The surface covered by the binder in the models consisted of a beta strand and the neighbouring helices and loops of a UspA domain-containing protein from Bartonella. The binder was a 67-residue minibinder. All structures were computed, and computation rather than experiment also decided whether a mutation strengthened binding, weakened it or left it alone.

Target sequence: MLSKRKSQEIDHKRKILVIIDETPECRRAVIFAAQHAKNTNGTLILLSVIDSSGFQHFLGVDKIMRTESTAHACVILEKMADDVRTTQALEAETIMREGKKIDEIFKLINEDQDIALIVLAASCHTERPGPLIQSIAHRGSTFPIPVTIIPSDLPEEEIEVVA

Starting binder sequence: QPDIRVARIRIIERRGRVDVLEIEFIKDPDDLPKEEGNTIEVFYSPDDPESIALLLAVALALLRRRR

Structure prediction before any mutation:
């Protein structure tokens, strides 16, 4: 069986995955994941997924929308990487993908066997873990890595302590 | 035949403070290792929306309990 992940080996370095978006809870997941990566001598991956499902394919509009969405996501992604560098002295790997979020996450995890964990933050305004964890549970195949969920009521200063 | 999966939900206590919820999706229930501590196994079917809703309700209840 060729499915054993390299990240599960005792002396192998681990990559911690975080999904970057514009939600207020995103920063909580990044803080936890960065500190956890430092505590485990691992690395951090920040992934942004551009949703192209609404792009118009008329008169080149999709090219303009893709260019604008890419530029916007790049700014957010680089700002978060810079914040991690300055506040936690950690260089994060940044990756940008286009497509359906769950599909691109699955693809990345399968492509990079060093990815050991994905960190999600609970929404500040709902009682549910979020639509991404729902998509993971609904998939017909087993998600290959654990999902860590950070409570919405955990203060940022306490996140660094418990990571 | 139904496609039954197991989600192992672990409450992780770090540095004596707030617990972190960790969900692991087990591909083969027969490969489920024994765990000590705060671990709950939830059996569900990806093809059954009600069982998925139950799984998520369990996860939410655990998050609220530890707050």
């Amino acid at each position: 069986m060729l499915s054993k992940r390299k990240s599960q080996e005792i002396d192998h370095k681990r990559k911690i995955l975080v999904i970057i978006d514009e939600t207020p809870e995103c920063r909580r997941a990044v803080i936890f994941a960065a500190q956890h990566a430092k505590n485990t001598n691992g690395t951090l991956i920040l992934l942004s997924v551009i949703d192209s499902s609404g792009f118009q394919h008329f008169l080149g509009v999709d090219k303009i929308m893709r260019t604008e969405s890419t530029a916007h996501a790049c700014v957010i992604l680089e700002k978060m990487a810079d914040d991690v560098r300055t506040t936690q002295a950690l260089e994060a790997e940044t990756i940008m993908r286009e497509g359906k979020k769950i599909d691109e996450i699955f693809k990345l995890i399968n492509e990079d066997q060093d990815i050991a964990l994905i960190v999600l933050a609970a929404s500040c305004h709902t009682e549910r873990p979020g639509p991404l964890i729902q998509s993971i549970a609904h998939r017909g195949s087993t998600f290959p890595i654990p999902v860590t969920i950070i409570p919405s009521d955990l203060p940022e200063e306490e996140i660094e302590v418990v990571a | 035949q139904p496609d039954i999966r197991v989600a192992r939900i672990r409450i992780i206590e770090r540095r004596g403070r707030v617990d972190v919820l960790e969900i692991e999706f087990i591909k083969d229930p027969d490969d489920l290792p024994k765990e000590e501590g705060n671990t709950i196994e939830v059996f569900y079917s990806p093809d059954d929306p009600e069982s998925i809703a139950l799984l998520l309700a369990v996860a939410l209840a655990l998050l609220r309990r530890r707050r």

Each mutant carried one binder mutation and was compared with the baseline, the best design up to that point. The first had arginine in place of Glu22, on the binder's second strand. The starting design could not be placed reliably on the target, so the glutamate's partners were unknown. Predicted binding was weaker. The mutant's placement was also uncertain, leaving no contacts to explain the cost of reversing the charge.

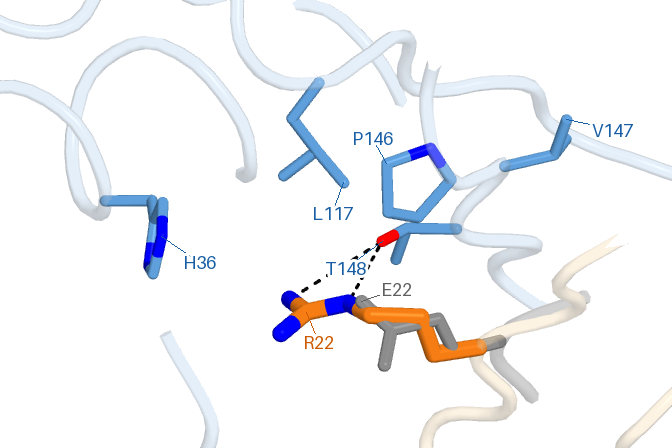
Arginine (orange) in place of binder Glu22 (gray), with target residues including Leu117, Pro146 and Thr148 in blue. Throughout, dashed lines are the polar contacts of just the one model drawn; the description keeps to bonds found in a majority of the models.

Alanine in place of Leu63 shortened a side chain on the binder's helix, again with no known contacts. This mutant was predicted to bind more weakly. It had no dependable pose either, so a loss of useful nonpolar surface was only a guess.

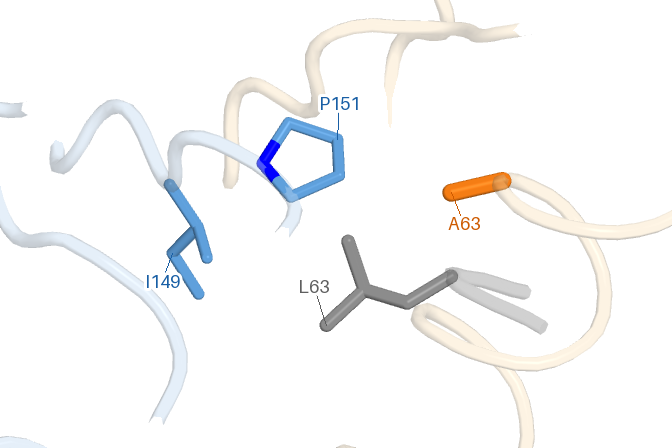
Alanine in place of binder Leu63, near target Ile149 and Pro151.

Isoleucine in place of Leu63 kept the size of the side chain but moved its branch next to the backbone. It came out behind in the prediction, with its position on the target still unresolved. Taken with the alanine result, this suggested that both the bulk and the shape of leucine mattered.

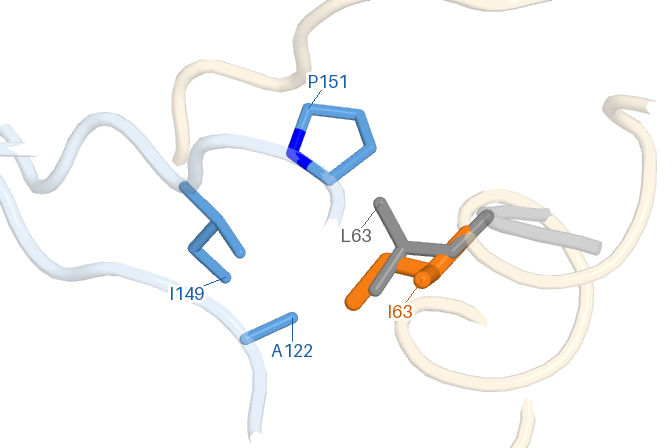
Isoleucine in place of binder Leu63, with target Ala122, Ile149 and Pro151.

Alanine in place of Asp19 removed a negative charge, whose partners were unknown, from the second strand. The mutant was predicted to bind far more tightly and became the baseline. The binder now took a defined pose, with Ala19 just brushing target Ile149 and Pro151. Such light contact suggested that the gain came mainly from removing aspartate, which is poorly suited to strands and costly to shield from water beside nonpolar residues.

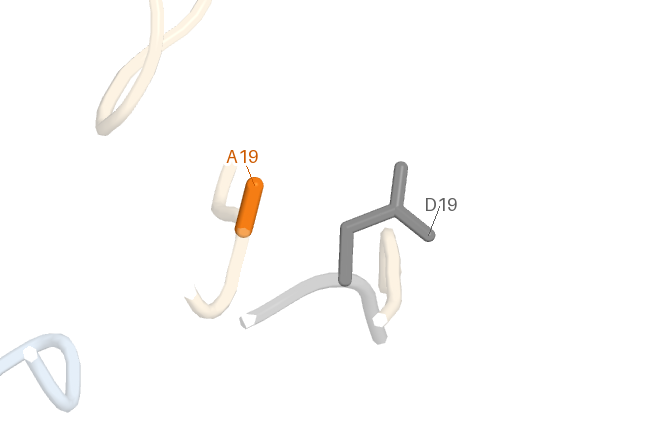
Alanine in place of binder Asp19, with no target residue near enough to be drawn.

With Ala19 carried forward, the next mutant had alanine in place of Arg5, on the first strand. The arginine lay against target Gly140 and hydrogen-bonded to its backbone. Predicted binding was much weaker. Alanine made no lasting contact, the binder shifted, and packing on target Pro151, Leu154 and Val162 was lost. The long hydrogen-bond donor had probably helped to fix the binder's orientation.

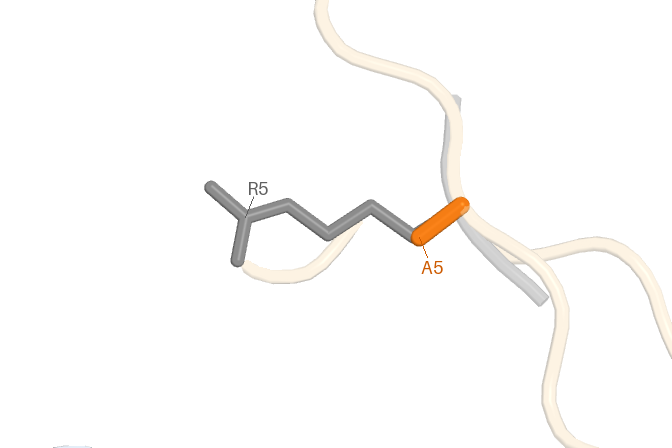
Alanine in place of binder Arg5, with the earlier binder overlaid on the mutant's pose and no target residue within drawing range.

Isoleucine in place of Tyr44, on the third strand, replaced a ring that rested on target Ala137. This was expected to reduce affinity greatly, and no reliable pose remained. The shorter, branched side chain may have lacked the reach and flat face of tyrosine.

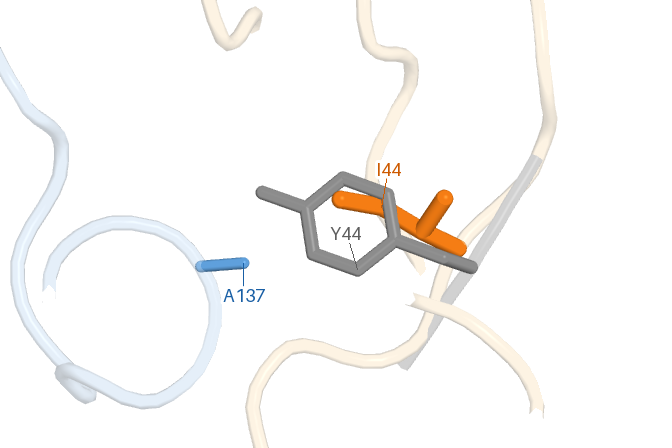
Isoleucine in place of binder Tyr44, overlaid on the baseline pose beside target Ala137.

Tyrosine in place of Leu60 enlarged a helix residue that only grazed target Glu127, Arg128 and Pro129. The mutant came out behind in the prediction. Tyrosine packed more fully against those same residues, and binder Arg5 gained a hydrogen bond to target Ser141. However, binder Leu56 traded target Ile133 for Ala137, with which binder Tyr44 lost contact. The rearrangement may have cost more than the added packing returned.

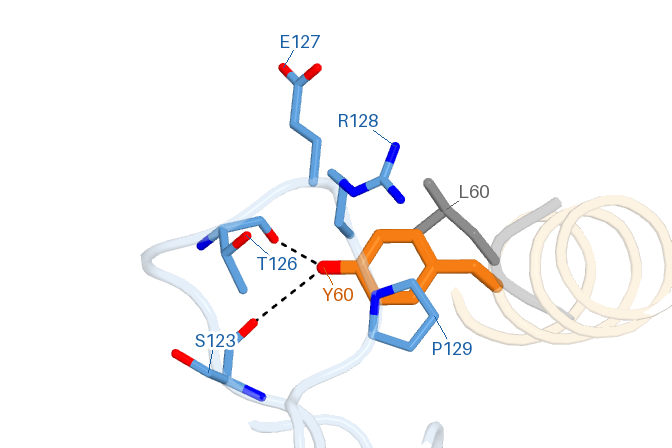
Tyrosine in place of binder Leu60, with target residues including Glu127, Arg128 and Pro129.

Tryptophan in place of Phe25 enlarged a second-strand ring that sat against target Ile136, Ala137 and Val147. The mutant was expected to be a much weaker binder. It could not be positioned with confidence, perhaps because this nonpolar patch had no room for a double ring.

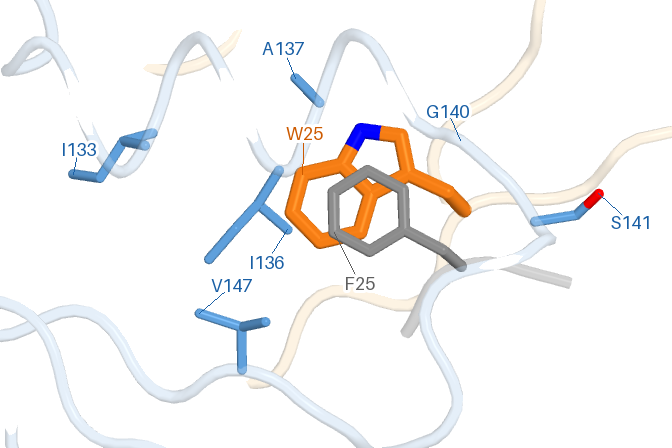
Tryptophan in place of binder Phe25, among target residues including Ile133, Ile136, Ala137 and Val147.

Leucine in place of Glu22 removed the charge from a residue that, in this baseline, leaned on target Pro146. Predicted binding was far weaker. Leucine met target Thr148 instead, and the binder moved. Binder Arg15 gained a salt bridge to target Glu158 but left Leu154, while binder Glu13 and Val18 came away from target Val162 and Pro151. Glutamate seemed to favor an alignment whose loss the new contacts did not repay.

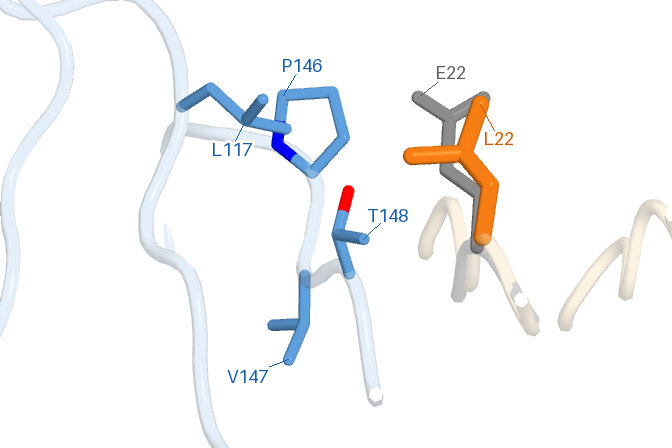
Leucine in place of binder Glu22, with target Leu117, Pro146, Val147 and Thr148.

Isoleucine in place of Leu60 revisited the light contact with target Glu127, Arg128 and Pro129. This mutant was predicted to bind much more weakly and had no trustworthy pose. Those slight contacts did not explain so large an effect. Since tyrosine had also fallen behind, leucine's shape may have suited the packing of the binder's own helix.

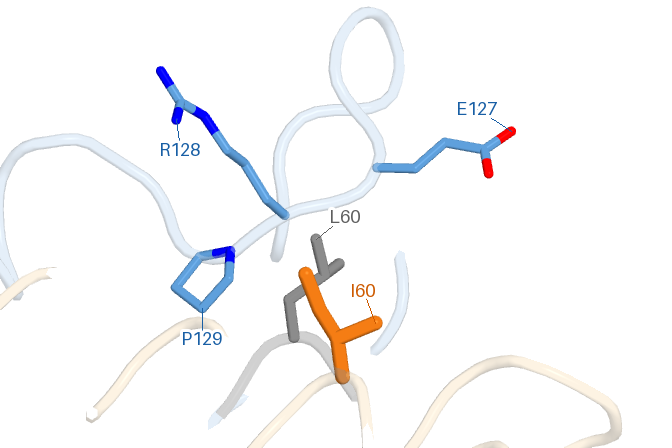
Isoleucine in place of binder Leu60, overlaid on the baseline pose near target Glu127, Arg128 and Pro129.

Lysine in place of Glu22 put a positive charge where glutamate met target Pro146. It came out far behind in the prediction, with no settled placement. Arginine, leucine and lysine had all fared worse than glutamate, which pointed to a role for the acidic group, although contact with a proline did not explain that preference.

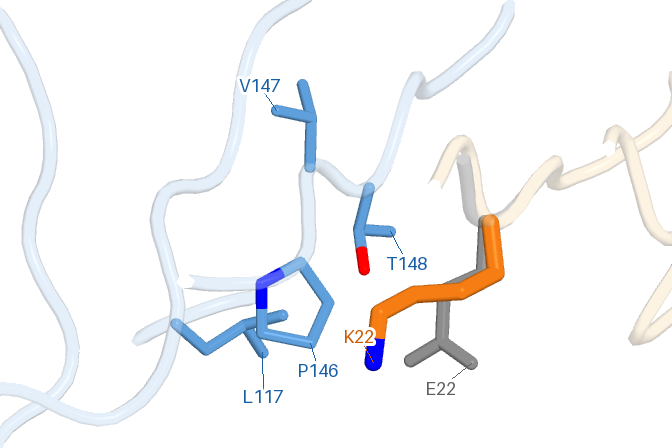
Lysine in place of binder Glu22, overlaid on the baseline pose with target Leu117, Pro146, Val147 and Thr148.

Proline in place of Val18 changed a second-strand residue that packed against target Pro151. The mutation was expected to reduce affinity sharply. Proline kept no steady hold on the target. Binder Arg14 gained a salt bridge to target Glu158 and packing nearby, but binder Glu13, Arg15 and Tyr44 lost contacts. Proline restricts the backbone and lacks an amide hydrogen, so it probably distorted the strand.

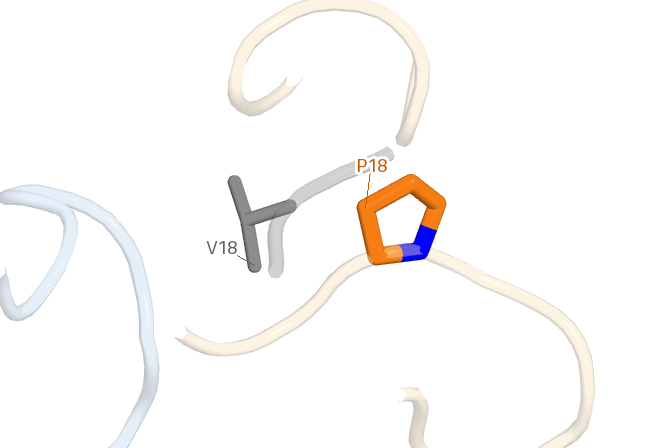
Proline in place of binder Val18, with the earlier binder overlaid on the mutant's pose and no target residue close enough to show.

Histidine in place of Phe25 offered a smaller, polar ring where phenylalanine met target Ile136, Ala137 and Val147. Predicted binding was much weaker, and the pose became uncertain. Together with the tryptophan result, this implied that the patch preferred a ring both nonpolar and of phenylalanine's size.

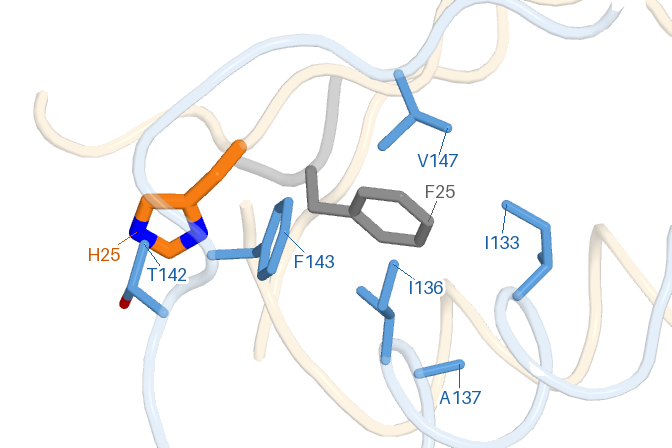
Histidine in place of binder Phe25, overlaid on the baseline pose with target residues including Ile136, Phe143 and Val147.

Isoleucine in place of Leu56 altered a helix residue lying against target Ile133 and Gln134. The mutant was expected to be a far weaker binder, and no clear arrangement of the complex emerged. Branching next to the backbone may have strained the helix or spoiled its fit against the target's helix.

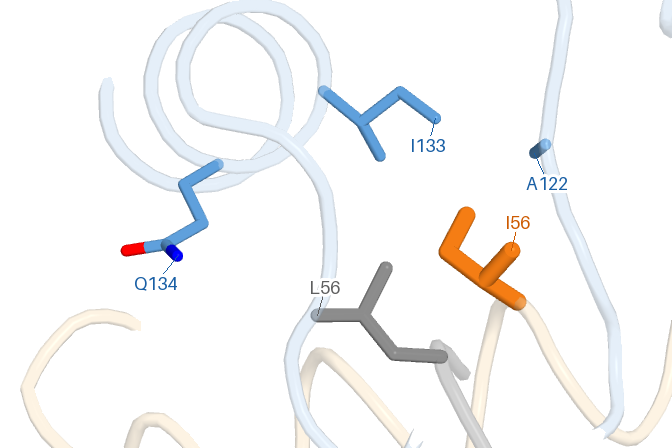
Isoleucine in place of binder Leu56, with target Ala122, Ile133 and Gln134.

Isoleucine in place of Ala59 added bulk at a helix position that scarcely reached target Pro129. Predicted binding was stronger, and this mutant became the baseline. Isoleucine lightly touched target Ile133 and Ile149. Binder Val20 moved from target Ile150 to Pro151, and binder Phe25 lost its contact with target Ala137. The larger nonpolar side chain plausibly filled spare room between the target's helix and strand.

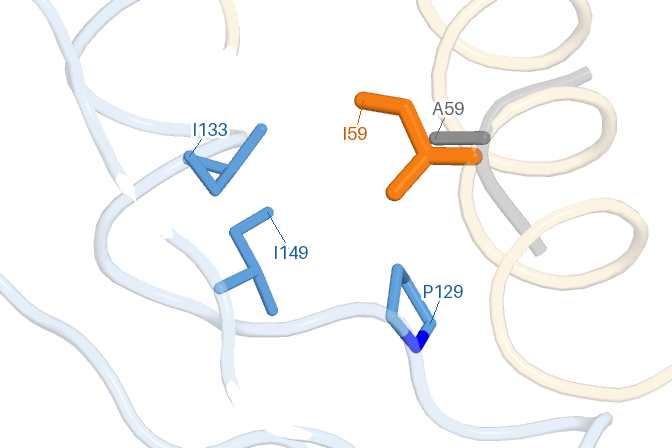
Isoleucine in place of binder Ala59, with target Pro129, Ile133 and Ile149.

On the baseline carrying Ala19 and Ile59, lysine in place of Leu21 changed a second-strand residue whose backbone hydrogen-bonded to that of target Ile149. The mutant was predicted to bind far more weakly and could not be placed reliably. Lysine could make the same backbone bond, so the likelier cause was the loss of a nonpolar side chain supporting the paired strands.

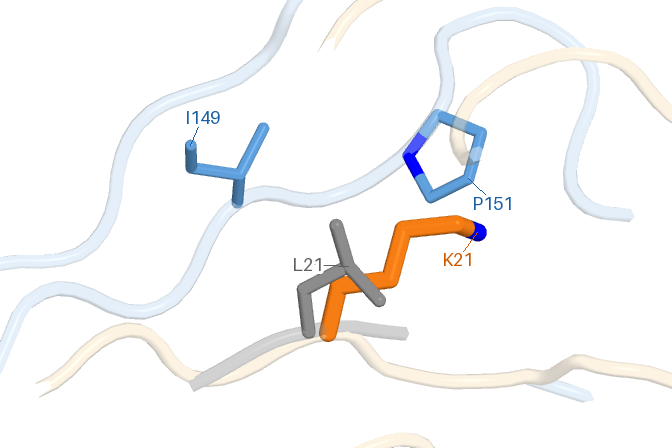
Lysine in place of binder Leu21, near target Ile149 and Pro151.

Alanine in place of Leu21 trimmed the same backbone partner of target Ile149 without adding charge. It came out far behind in the prediction, again without a defined pose. Charge alone therefore could not account for both results, and leucine's bulk may have braced the strand within the binder.

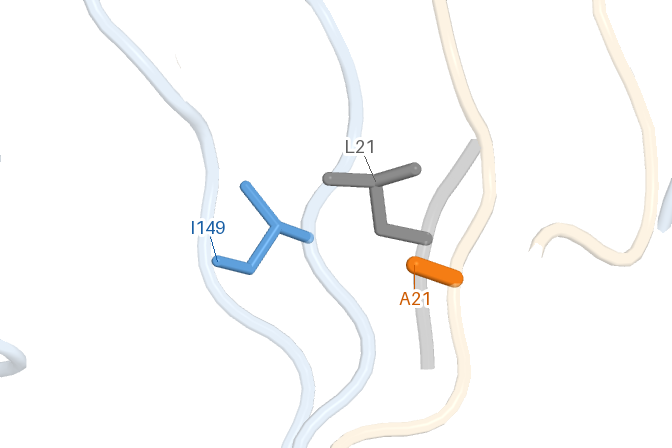
Alanine in place of binder Leu21, overlaid on the baseline pose beside target Ile149.

Glutamate in place of Ile59 introduced an acid where isoleucine brushed target Ile133 and Ile149. This was expected to reduce affinity greatly, and the binder's position was no longer clear. A carboxylate between those nonpolar residues would probably have given up water without finding a partner.

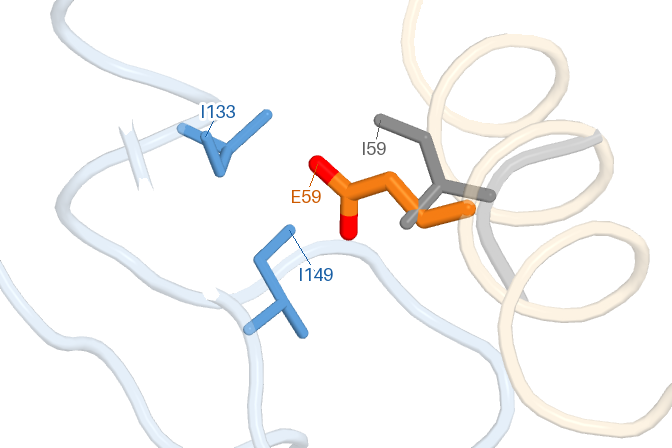
Glutamate in place of binder Ile59, with target Ile133 and Ile149.

The best design overall had alanine in place of Asp19 and isoleucine in place of Ala59. It was predicted to bind far more tightly than the start, with a confidently modelled interface.

Final binder sequence: QPDIRVARIRIIERRGRVAVLEIEFIKDPDDLPKEEGNTIEVFYSPDDPESIALLLAVILALLRRRR

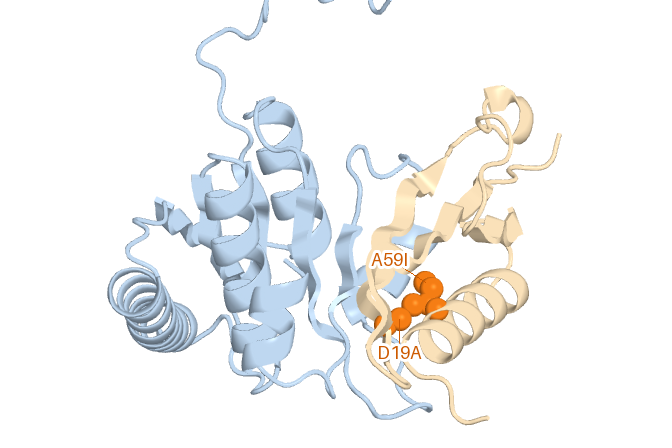
The whole final complex, with the target in pale blue, the binder in pale orange and the side chains that differ from the start as orange spheres.

The predictions favored a binder that paired its second strand with the target's strand, through backbone hydrogen bonds from binder Leu21 and Ile23 to target Ile149 and Val147. Around that pairing they favored closely fitted nonpolar side chains: binder Val18 and Leu63 on target Pro151, binder Phe25 on target Ile136, Phe143 and Val147, binder Tyr44 on target Ala137, and binder Leu56 on target Ile133. Polar contacts flanked this core. Binder Arg5 hydrogen-bonded to target Gly140 and Thr142, and binder Arg64, which was never varied, formed a salt bridge with target Asp153.

Among the binder residues tried, the predictions preferred small, neutral alanine at 19, bulky nonpolar isoleucine at 59, glutamate at 22, and leucine at 21, 56, 60 and 63. They went against charge at 19, 21 or 59, proline at 18, a larger or more polar ring at 25, and shorter side chains at 5, 21, 44 or 63. Even isoleucine was disfavored as a substitute for the helix leucines, so the target appeared to call for side-chain shape as much as nonpolar character.